# Editing an antibody Fv against a Brachyspira TPR protein

The target was a TPR domain-containing protein from Brachyspira: MTEELRTRIEKLIEEKHFEEAIKLCDEAIEKYDKDEDAYFLKANCYFELEDYNAAIENLNKVIELNPNSEKAYFNRAISKAKSEMYEEAIKDYDKAIELNSNDEVYYINRGVSKSNLERYVSNTSNRPSHNSE

The starting Fv, with heavy and light chains each numbered sequentially: VH: EVQLVESGGGLVQPGGSLRLSCAASGFTYDFDVFHWVRQAPGKGLEWVASIIPEDDLTSYADSVKGRFTISADTSKNTAYLQMNSLRAEDTAVYYCARRNVRLDYFTTRDLAYWGQGTLVTVSS VL: DIQMTQSPSSLSASVGDRVTITCRASQSIDNYLAWYQQKPGKAPKLLIYSASKLQSGVPSRFSGSRSGTDFTLTISSLQPEDFATYYCQQLANFIRTFGQGTKVEIK

This is the structural model for those sequences.
């Protein structure tokens, strides 16, 4: 996408106009369906709207286009953690850390998911696994 | 409610050692990052060291590398700063700090919580 | 290492004045910047996190903004209790660098 369009989308996100930002992301994707930034910004909007499944699907596309995007793995991990997919979230945090080991936020949020998984498993012997990666 | 309490400061001669403690209470998670920040008399803030306790992942300012060791005991929610080979320029108030935990995300970065500090004086 | 250049080192202002303090990062730090207020003999107090977000309990006269690697703390109408030293801090990596500080004196 153009830098002008990217700036417009980022401003809408800052102003919390998420649905409008998504429409602009969709326009960018219509013109170029391999626009990594458009999928990434769209995923951020869905996350803020608490549509974690839609966030995950768009981040899947970001990772398909750029398997070395540590921020995409991190954001997908958070979206999975919000969906209580703790084991899958930990795997994505691990990948983010492998790609960038210098970000404390990745370690701390992995710790939260590890803690929640331990508590969740202790309270339920057979939690359904989410295989939506 | 949330509290950070430093202890272990005092007067020490150059080349001496001190061990600082930072006891934390009232935090949701015991494994969050601990930070040590110091301030020499009349000077600005200087970050010293940080630890992510669960991963035992540490980082140090160049000015203290090889002399200071940060550690943590998550069962006591306490961080430590072992200070060896102390120099006059290490004279400072030493603060312990931790970030604010906001909702379900630990995506923000800050030092929202500070102790009141403990004075270390290195003088002959 | 990421260097933070804070300016001015000191300023004098009257109650009611608009006060602006700046920090420049030596490289991109995204929005991972915090502003602190420190009064003599006290621990620092967080004012702004993520460059522009107001910490709970901080008066709305404080605001933060970002333009690239330039960051600004603004006090829209200076009050007597705002006499303090202000610090920025980058938190984009494990080495957390503070600015040199800005002392704000009330005339």
């Amino acid at each position: 996408m153009t830098e002008e369009l990217r700036t417009r989308i980022e401003k809408l996100i800052e102003e919390k106009h998420f649905e409008e930002a998504i429409k602009l992301c969709d326009e960018a994707i219509e013109k170029y369906d391999k626009d990594e930034d458009a999928y990434f910004l769209k995923a951020n909007c869905y996350f803020e709207l608490e549509d974690y499944n839609a966030a995950i699907e768009n981040l899947n596309k970001v990772i398909e286009l750029n398997p070395n995007s540590e921020k995409a793995y991190f954001n997908r991990a958070i979206s999975k953690a919000k969906s209580e997919m703790y084991e899958e979230a930990i795997k994505d945090y691990d990948k983010a850390i492998e790609l960038n080991s210098n970000d404390e936020v990745y370690y701390i949020n992995r710790g939260v998911s590890k803690s929640n998984l331990e508590r969740y498993v202790s309270n339920t012997s057979n939690r359904p696994s989410h295989n939506s990666e | 409610e949330v509290q950070l309490v430093e202890s272990g400061g005092g007067l020490v001669q150059p080349g001496g050692s001190l061990r600082l403690s930072c006891a934390a209470s009232g935090f949701t998670y015991d494994f969050d990052v601990f930070h040590w920040v110091r301030q020499a008399p009349g000077k600005g803030l200087e970050w010293v060291a940080s630890i992510i306790p669960e991963d035992d992942l540490t980082s140090y300012a160049d000015s203290v590398k090889g002399r200071f060791t940060i550690s943590a005991d998550t069962s006591k929610n306490t961080a430590y700063l072992q200070m060896n080979s102390l120099r006059a320029e290490d004279t400072a108030v030493y603060y312990c700090a931790r970030r604010n935990v906001r909702l379900d995300y630990f995506t923000t970065r800050d030092l929202a919580y500070w102790g009141q500090g403990t004075l270390v004086t290195v003088s002959s | 290492d990421i260097q933070m250049t804070q300016s001015p080192s000191s300023l004098s202002a009257s109650v009611g004045d608009r006060v602006t303090i700046t920090c420049r990062a030596s490289q991109s730090i995204d929005n991972y910047l915090a502003w602190y207020q420190q009064k003599p003999g006290k621990a620092p107090k967080l004012l702004i996190y993520s460059a522009s977000k107001l910490q709970s309990g901080v008066p709305s006269r404080f605001s933060g903004s970002r333009s690239g690697t330039d960051f600004t703390l603004t006090i829209s109408s200076l009050q007597p209790e705002d006499f303090a030293t202000y610090y920025c801090q980058q938190l984009a990596n494990f080495i957390r660098t503070f600015g040199q500080g800005t002392k704000v004196e009330i005339k």

All structures and binding outcomes here were predicted from modeled interfaces, and none was measured.

## CDR-L3 and its neighbors

Round 1 combined heavy Asp104→Tyr with light Phe94→Ser. The aspartate had only grazed target Lys82, while the phenylalanine had rested against target Asn102, Asp103, Glu104 and Tyr107. The pair was predicted to destabilize the complex, so the starting design remained the template, the best design so far on which each round was built. The variant could not be placed reliably on the target. Losing the broad aromatic contact was a plausible cost, but the two edits could not be separated.

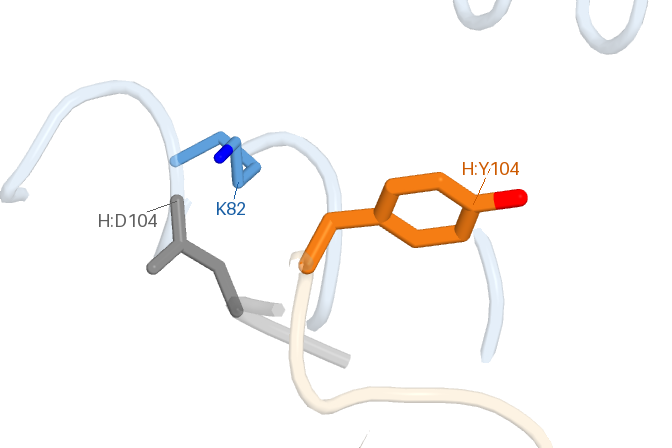
Heavy Asp104→Tyr is overlaid on the earlier pose beside target Lys82, with the old side chain gray, the new one orange and the target blue. Only one of the repeated predictions is pictured each time, with dashes for its possible hydrogen bonds; the text follows the consensus of the predictions, so the two can differ.

Round 2 tried light Ile95→Val, at a position with no lasting target contact. Predicted stability was essentially unchanged, and the template kept isoleucine. Valine made no steady contact either, so the missing carbon probably mattered little.

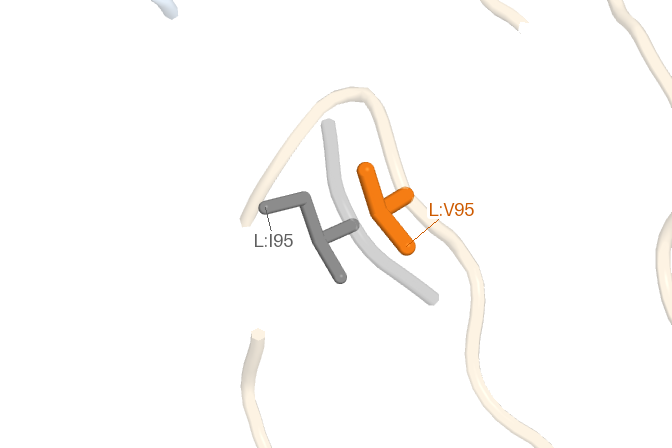
Light Ile95→Val is shown with no target residue near enough to draw.

In round 3, light Arg96→Gly removed a side chain that had formed a salt bridge with target Glu104. This was predicted to stabilize the complex, and the edit was carried forward. Glycine itself made no steady contact, but target Glu104 now lay against heavy Val33 and took a hydrogen bond from heavy His35. Fitting a bulky, charged arginine into this space may have cost more, through crowding or lost hydration, than its salt bridge repaid.

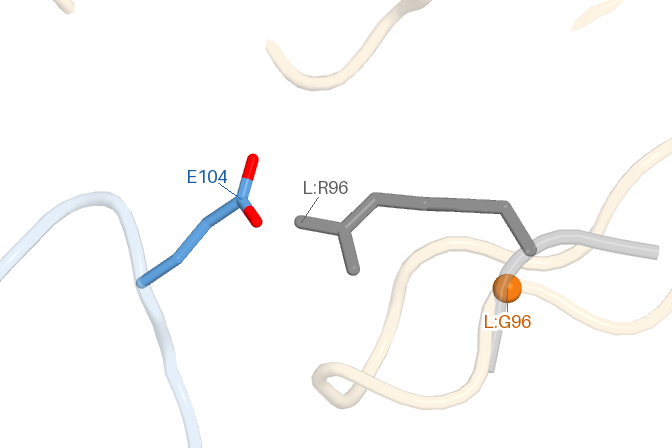
Light Arg96→Gly is shown beside target Glu104.

Round 4 paired light Leu91→Ala with the reversal, light Gly96→Arg. Neither outgoing residue had a steady target contact. The combination was predicted to destabilize the complex and was dropped. The salt bridge returned, but target Glu104 lost heavy Val33 and His35, and heavy Tyr105 left target Ile78. This fitted the idea that arginine was a costly partner here, although shortening light Leu91 could also have contributed.

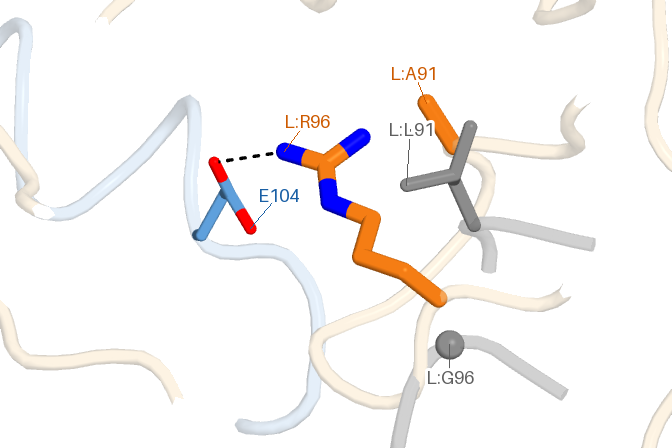
Light Gly96→Arg and Leu91→Ala appear with target Glu104.

## The loops facing the target helices

Round 5 introduced heavy Phe31→Asp and heavy Asp55→Glu. The phenylalanine had covered target Gly111, Val112 and Ser115, and the aspartate had touched target Tyr107 and formed a salt bridge with target Arg110. The complex was predicted to be about as stable as before, and the template stood.

Heavy Asp31 made no steady contact, whereas the longer Glu55 kept both partners and added a salt bridge to target Lys114. The pose shifted, bringing heavy Ile52, Glu54 and Tyr105 against target Ile108, Gly111 and Asn44, respectively. Meanwhile heavy Val33 and His35 lost target Glu104, and heavy Tyr105 lost target Lys82. The gains and losses may have canceled.

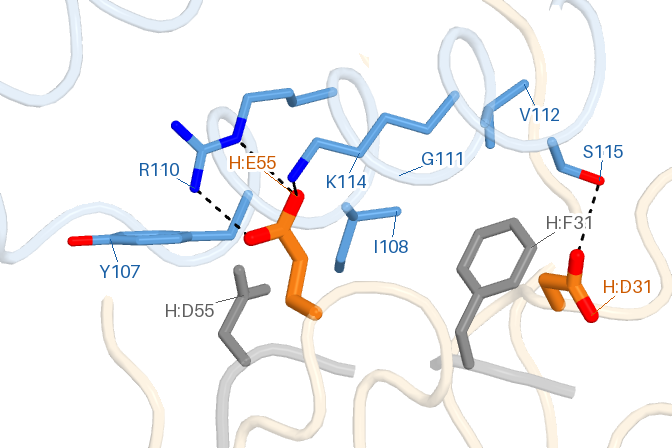
Heavy Asp55→Glu and Phe31→Asp are shown along the target stretch from Tyr107 to Ser115.

Round 6 made heavy Phe31→Leu alone, again replacing the ring over target Gly111, Val112 and Ser115. The prediction was neutral, and phenylalanine stayed. Leucine held none of those contacts steadily, which suggested that the ring's contacts contributed little.

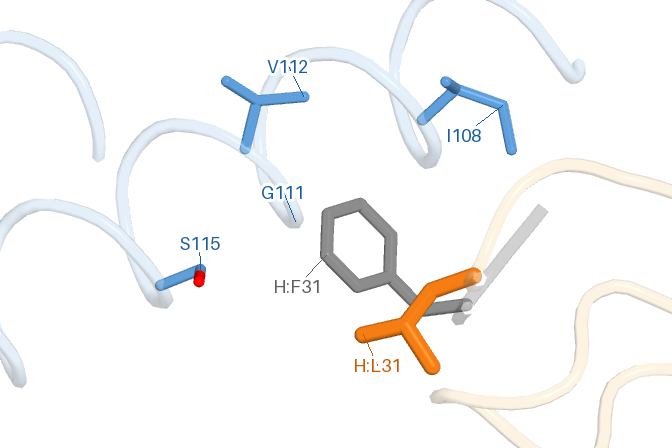
Heavy Phe31→Leu appears with target Ile108, Gly111, Val112 and Ser115.

Round 7 changed two CDR-H3 residues through heavy Arg99→Val and heavy Tyr105→His. The arginine had leaned on target Ile108, and the tyrosine on target Phe47, Ile78 and Lys82. Together the edits were predicted to destabilize the complex, and neither was kept.

Valine still reached target Ile108, while histidine sat against target Asn44, Phe47 and Asn75. Heavy Val101 and Leu103 also gained contact with target Val112. The smaller, more polar ring may have been a poor substitute on the nonpolar surface of target Ile78 and the Lys82 side chain, though removing arginine could equally have mattered.

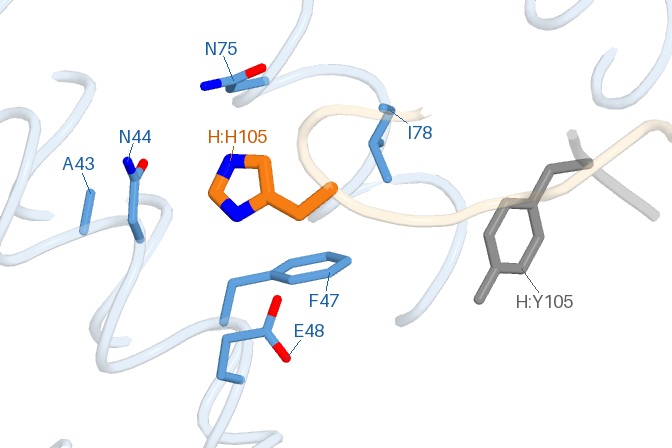
Heavy Tyr105→His is shown near target Asn44, Phe47, Asn75 and Ile78, with the old binder overlaid on the new pose.

The edit in round 8 was light Tyr32→Glu, in CDR-L1, where the tyrosine had just brushed target Lys71 and Asp103. It was predicted to destabilize the complex and was discarded. Glutamate found no steady partner, and the pose moved, putting heavy Asp104 near the like charge of target Glu48. Heavy Val33 and His35 lost target Glu104, heavy Tyr105 traded target Lys82 for Asn44, and heavy Val101 met target Val112. Despite its faint contacts, light Tyr32 may have helped orient the binder.

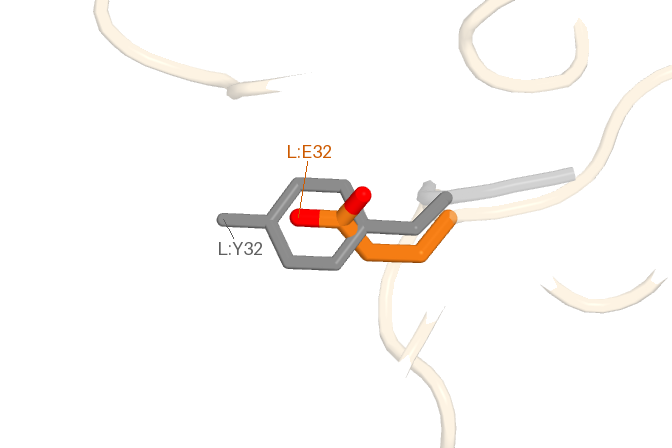
Light Tyr32→Glu is shown with the old binder overlaid on the new pose and no target residue within drawing range.

Round 9 tested heavy Val33→Leu, enlarging a CDR-H1 residue nestled against target Glu104 and Ile108. Valine remained in the template, because the edit was predicted to destabilize the complex. Leucine touched the same two residues, but the hydrogen bond from heavy His35 to target Glu104 disappeared, as did the contact between heavy Tyr105 and target Lys82. The extra bulk probably disturbed a close fit.

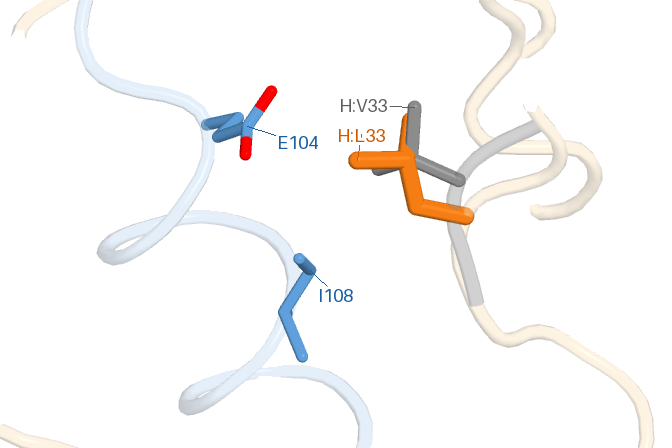
Heavy Val33→Leu appears with target Glu104 and Ile108.

## CDR-H3 and the surrounding loops

Round 10 brought together heavy Leu103→Val and light Phe94→Met. The leucine had no steady target contact, and in this template the phenylalanine lay against target Asn102, Glu104 and Tyr107. The pair was predicted to stabilize the complex, and both edits entered the template. Valine also lacked a steady contact, and methionine kept the same partners, so the contacts did not explain the gain. Flexible methionine may have fitted that surface better, but neither edit was tested alone.

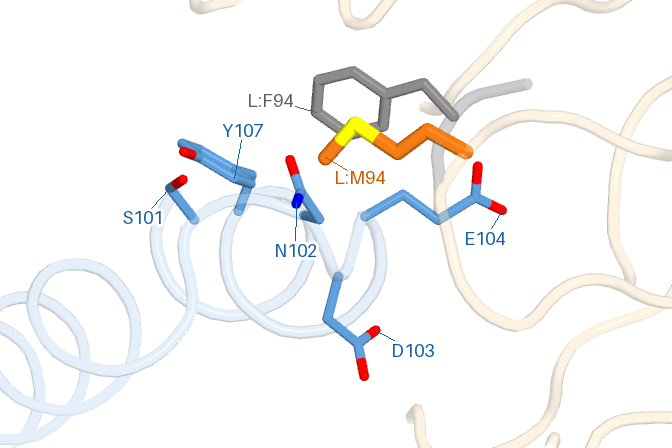
Light Phe94→Met is shown with target Ser101, Asn102, Asp103, Glu104 and Tyr107.

In round 11, heavy Asn100→Pro replaced a CDR-H3 residue with no regular partner on the target. Predicted to stabilize the complex, it too was carried forward. Proline made no steady contact, but heavy Tyr105 moved from target Ile78 to Ala81. Since proline restricts the backbone, it may have favored a loop shape that suited the target.

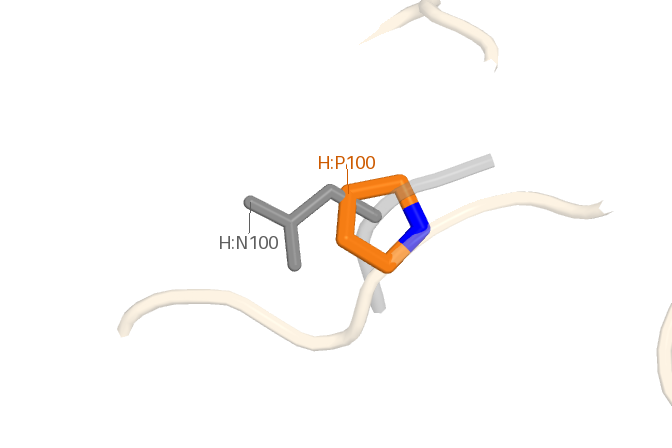
Heavy Asn100→Pro is shown without target residues, none being close enough to draw.

Round 12 combined heavy Thr107→Asp with light Ile95→Val. The threonine had lightly touched target Ile78 and Val105, while the isoleucine had no steady contact. These edits were predicted to destabilize the complex greatly and were dropped.

Aspartate met target Val105 and hydrogen bonded to target Asn109, while light Val95 stayed unengaged. In the shifted pose, heavy Asp104 lost the salt bridge it had by then formed with target Lys82 and approached target Glu48. Heavy Tyr105 left target Ala81 and Asn109, and heavy Val103 settled on target Ile78 and Lys82. Since light Ile95→Val had been neutral on an earlier template, the likelier cause was the new charge beside nonpolar target residues.

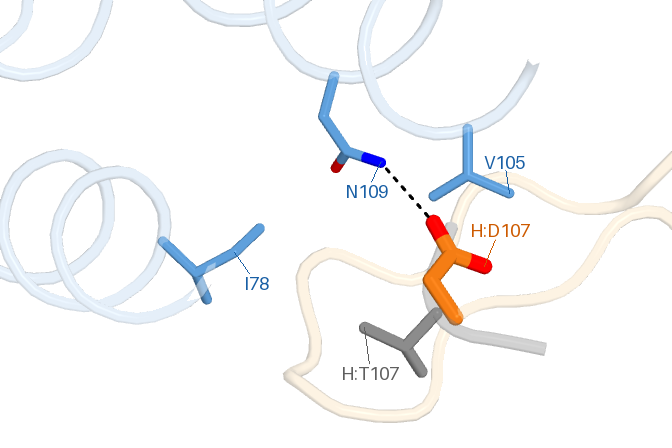
Heavy Thr107→Asp appears with target Ile78, Val105 and Asn109.

Round 13 made heavy Tyr29→Phe and light Ala92→Phe. The tyrosine had rested on target Val112, and the alanine had skimmed target Asn102 and Asp103. A large destabilization was predicted, leaving the template as it was.

Heavy Phe29 kept target Val112, but light Phe92 found no steady contact, and light Met94 lost target Asn102. Heavy Arg99 gained target Ile108, while heavy Asp104 and Tyr105 lost target Lys82 and Asn109, respectively. A large ring in place of alanine may have distorted CDR-L3, although a role for the missing tyrosine hydroxyl could not be excluded.

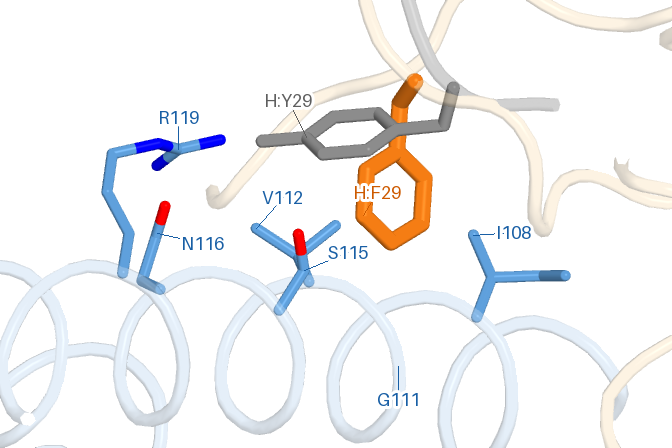
Heavy Tyr29→Phe is shown near target Val112 and its neighbors, including Ser115, Asn116 and Arg119.

Round 14 paired heavy Arg102→Val with light Gly96→Arg, at two positions without steady target contacts. The variant was predicted to destabilize the complex sharply and was not kept. Valine grazed target Asn109, and light Arg96 again bridged to target Glu104. Heavy Val103 moved onto target Ile78 and Lys82, making a backbone hydrogen bond to the latter. Heavy Asp104 lost its salt bridge to that lysine, and heavy Tyr105 lost target Ala81 and Asn109. The returning arginine and the rearranged CDR-H3 contacts may both have contributed.

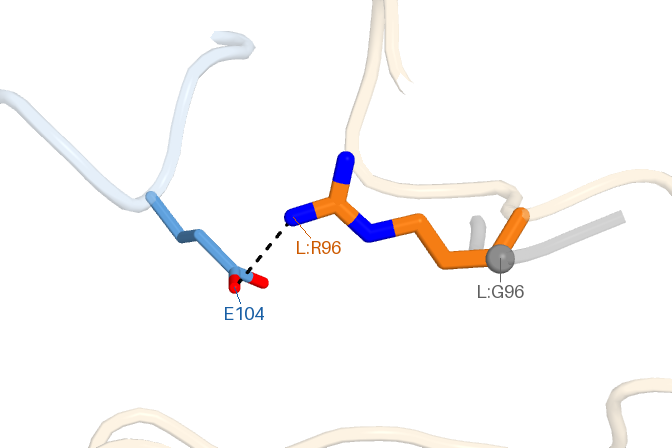
Light Gly96→Arg is shown beside target Glu104.

## The whole interface

The best design was the template from round 11, carrying heavy Asn100→Pro and Leu103→Val with light Phe94→Met and Arg96→Gly. Its complex was predicted to be far more stable than the starting one, with moderate confidence in the modeled interface.

Its sequence was: VH: EVQLVESGGGLVQPGGSLRLSCAASGFTYDFDVFHWVRQAPGKGLEWVASIIPEDDLTSYADSVKGRFTISADTSKNTAYLQMNSLRAEDTAVYYCARRPVRVDYFTTRDLAYWGQGTLVTVSS VL: DIQMTQSPSSLSASVGDRVTITCRASQSIDNYLAWYQQKPGKAPKLLIYSASKLQSGVPSRFSGSRSGTDFTLTISSLQPEDFATYYCQQLANMIGTFGQGTKVEIK

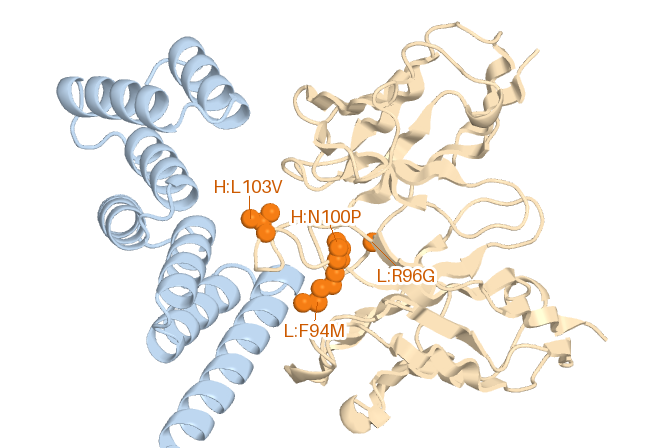
The final complex is shown with the target pale blue, the binder pale orange and the side chains that differ from the start as orange spheres.

The predictions favored a binder that covered the target helix beginning at Glu104 with nonpolar side chains. Heavy Ile52, heavy Leu57 and light Met94 lay on target Tyr107, heavy Val33 and Phe106 on target Ile108, and heavy Tyr29, Tyr105 and Phe106 on target Val112. Target Glu104 was met by heavy His35 and Arg99, with glycine at light position 96. Complementary charges completed the site, pairing heavy Asp55, Asp104 and Arg109 with target Arg110, Lys82 and Asp103, respectively, and light Asp30 with target Lys71.

In CDR-H3, the predictions favored heavy Pro100 and a loop that kept heavy Asp104 on target Lys82 and heavy Tyr105 on target Asn109, contacts lost in every large setback. They disfavored arginine at light 96, glutamate at light 32, leucine at heavy 33 and probably aspartate at heavy 107, with weaker evidence against a large ring at light 92. Overall, they favored preserving the fit around target Glu104 and the seating of CDR-H3 over adding a salt bridge or hydrogen bond that disturbed either.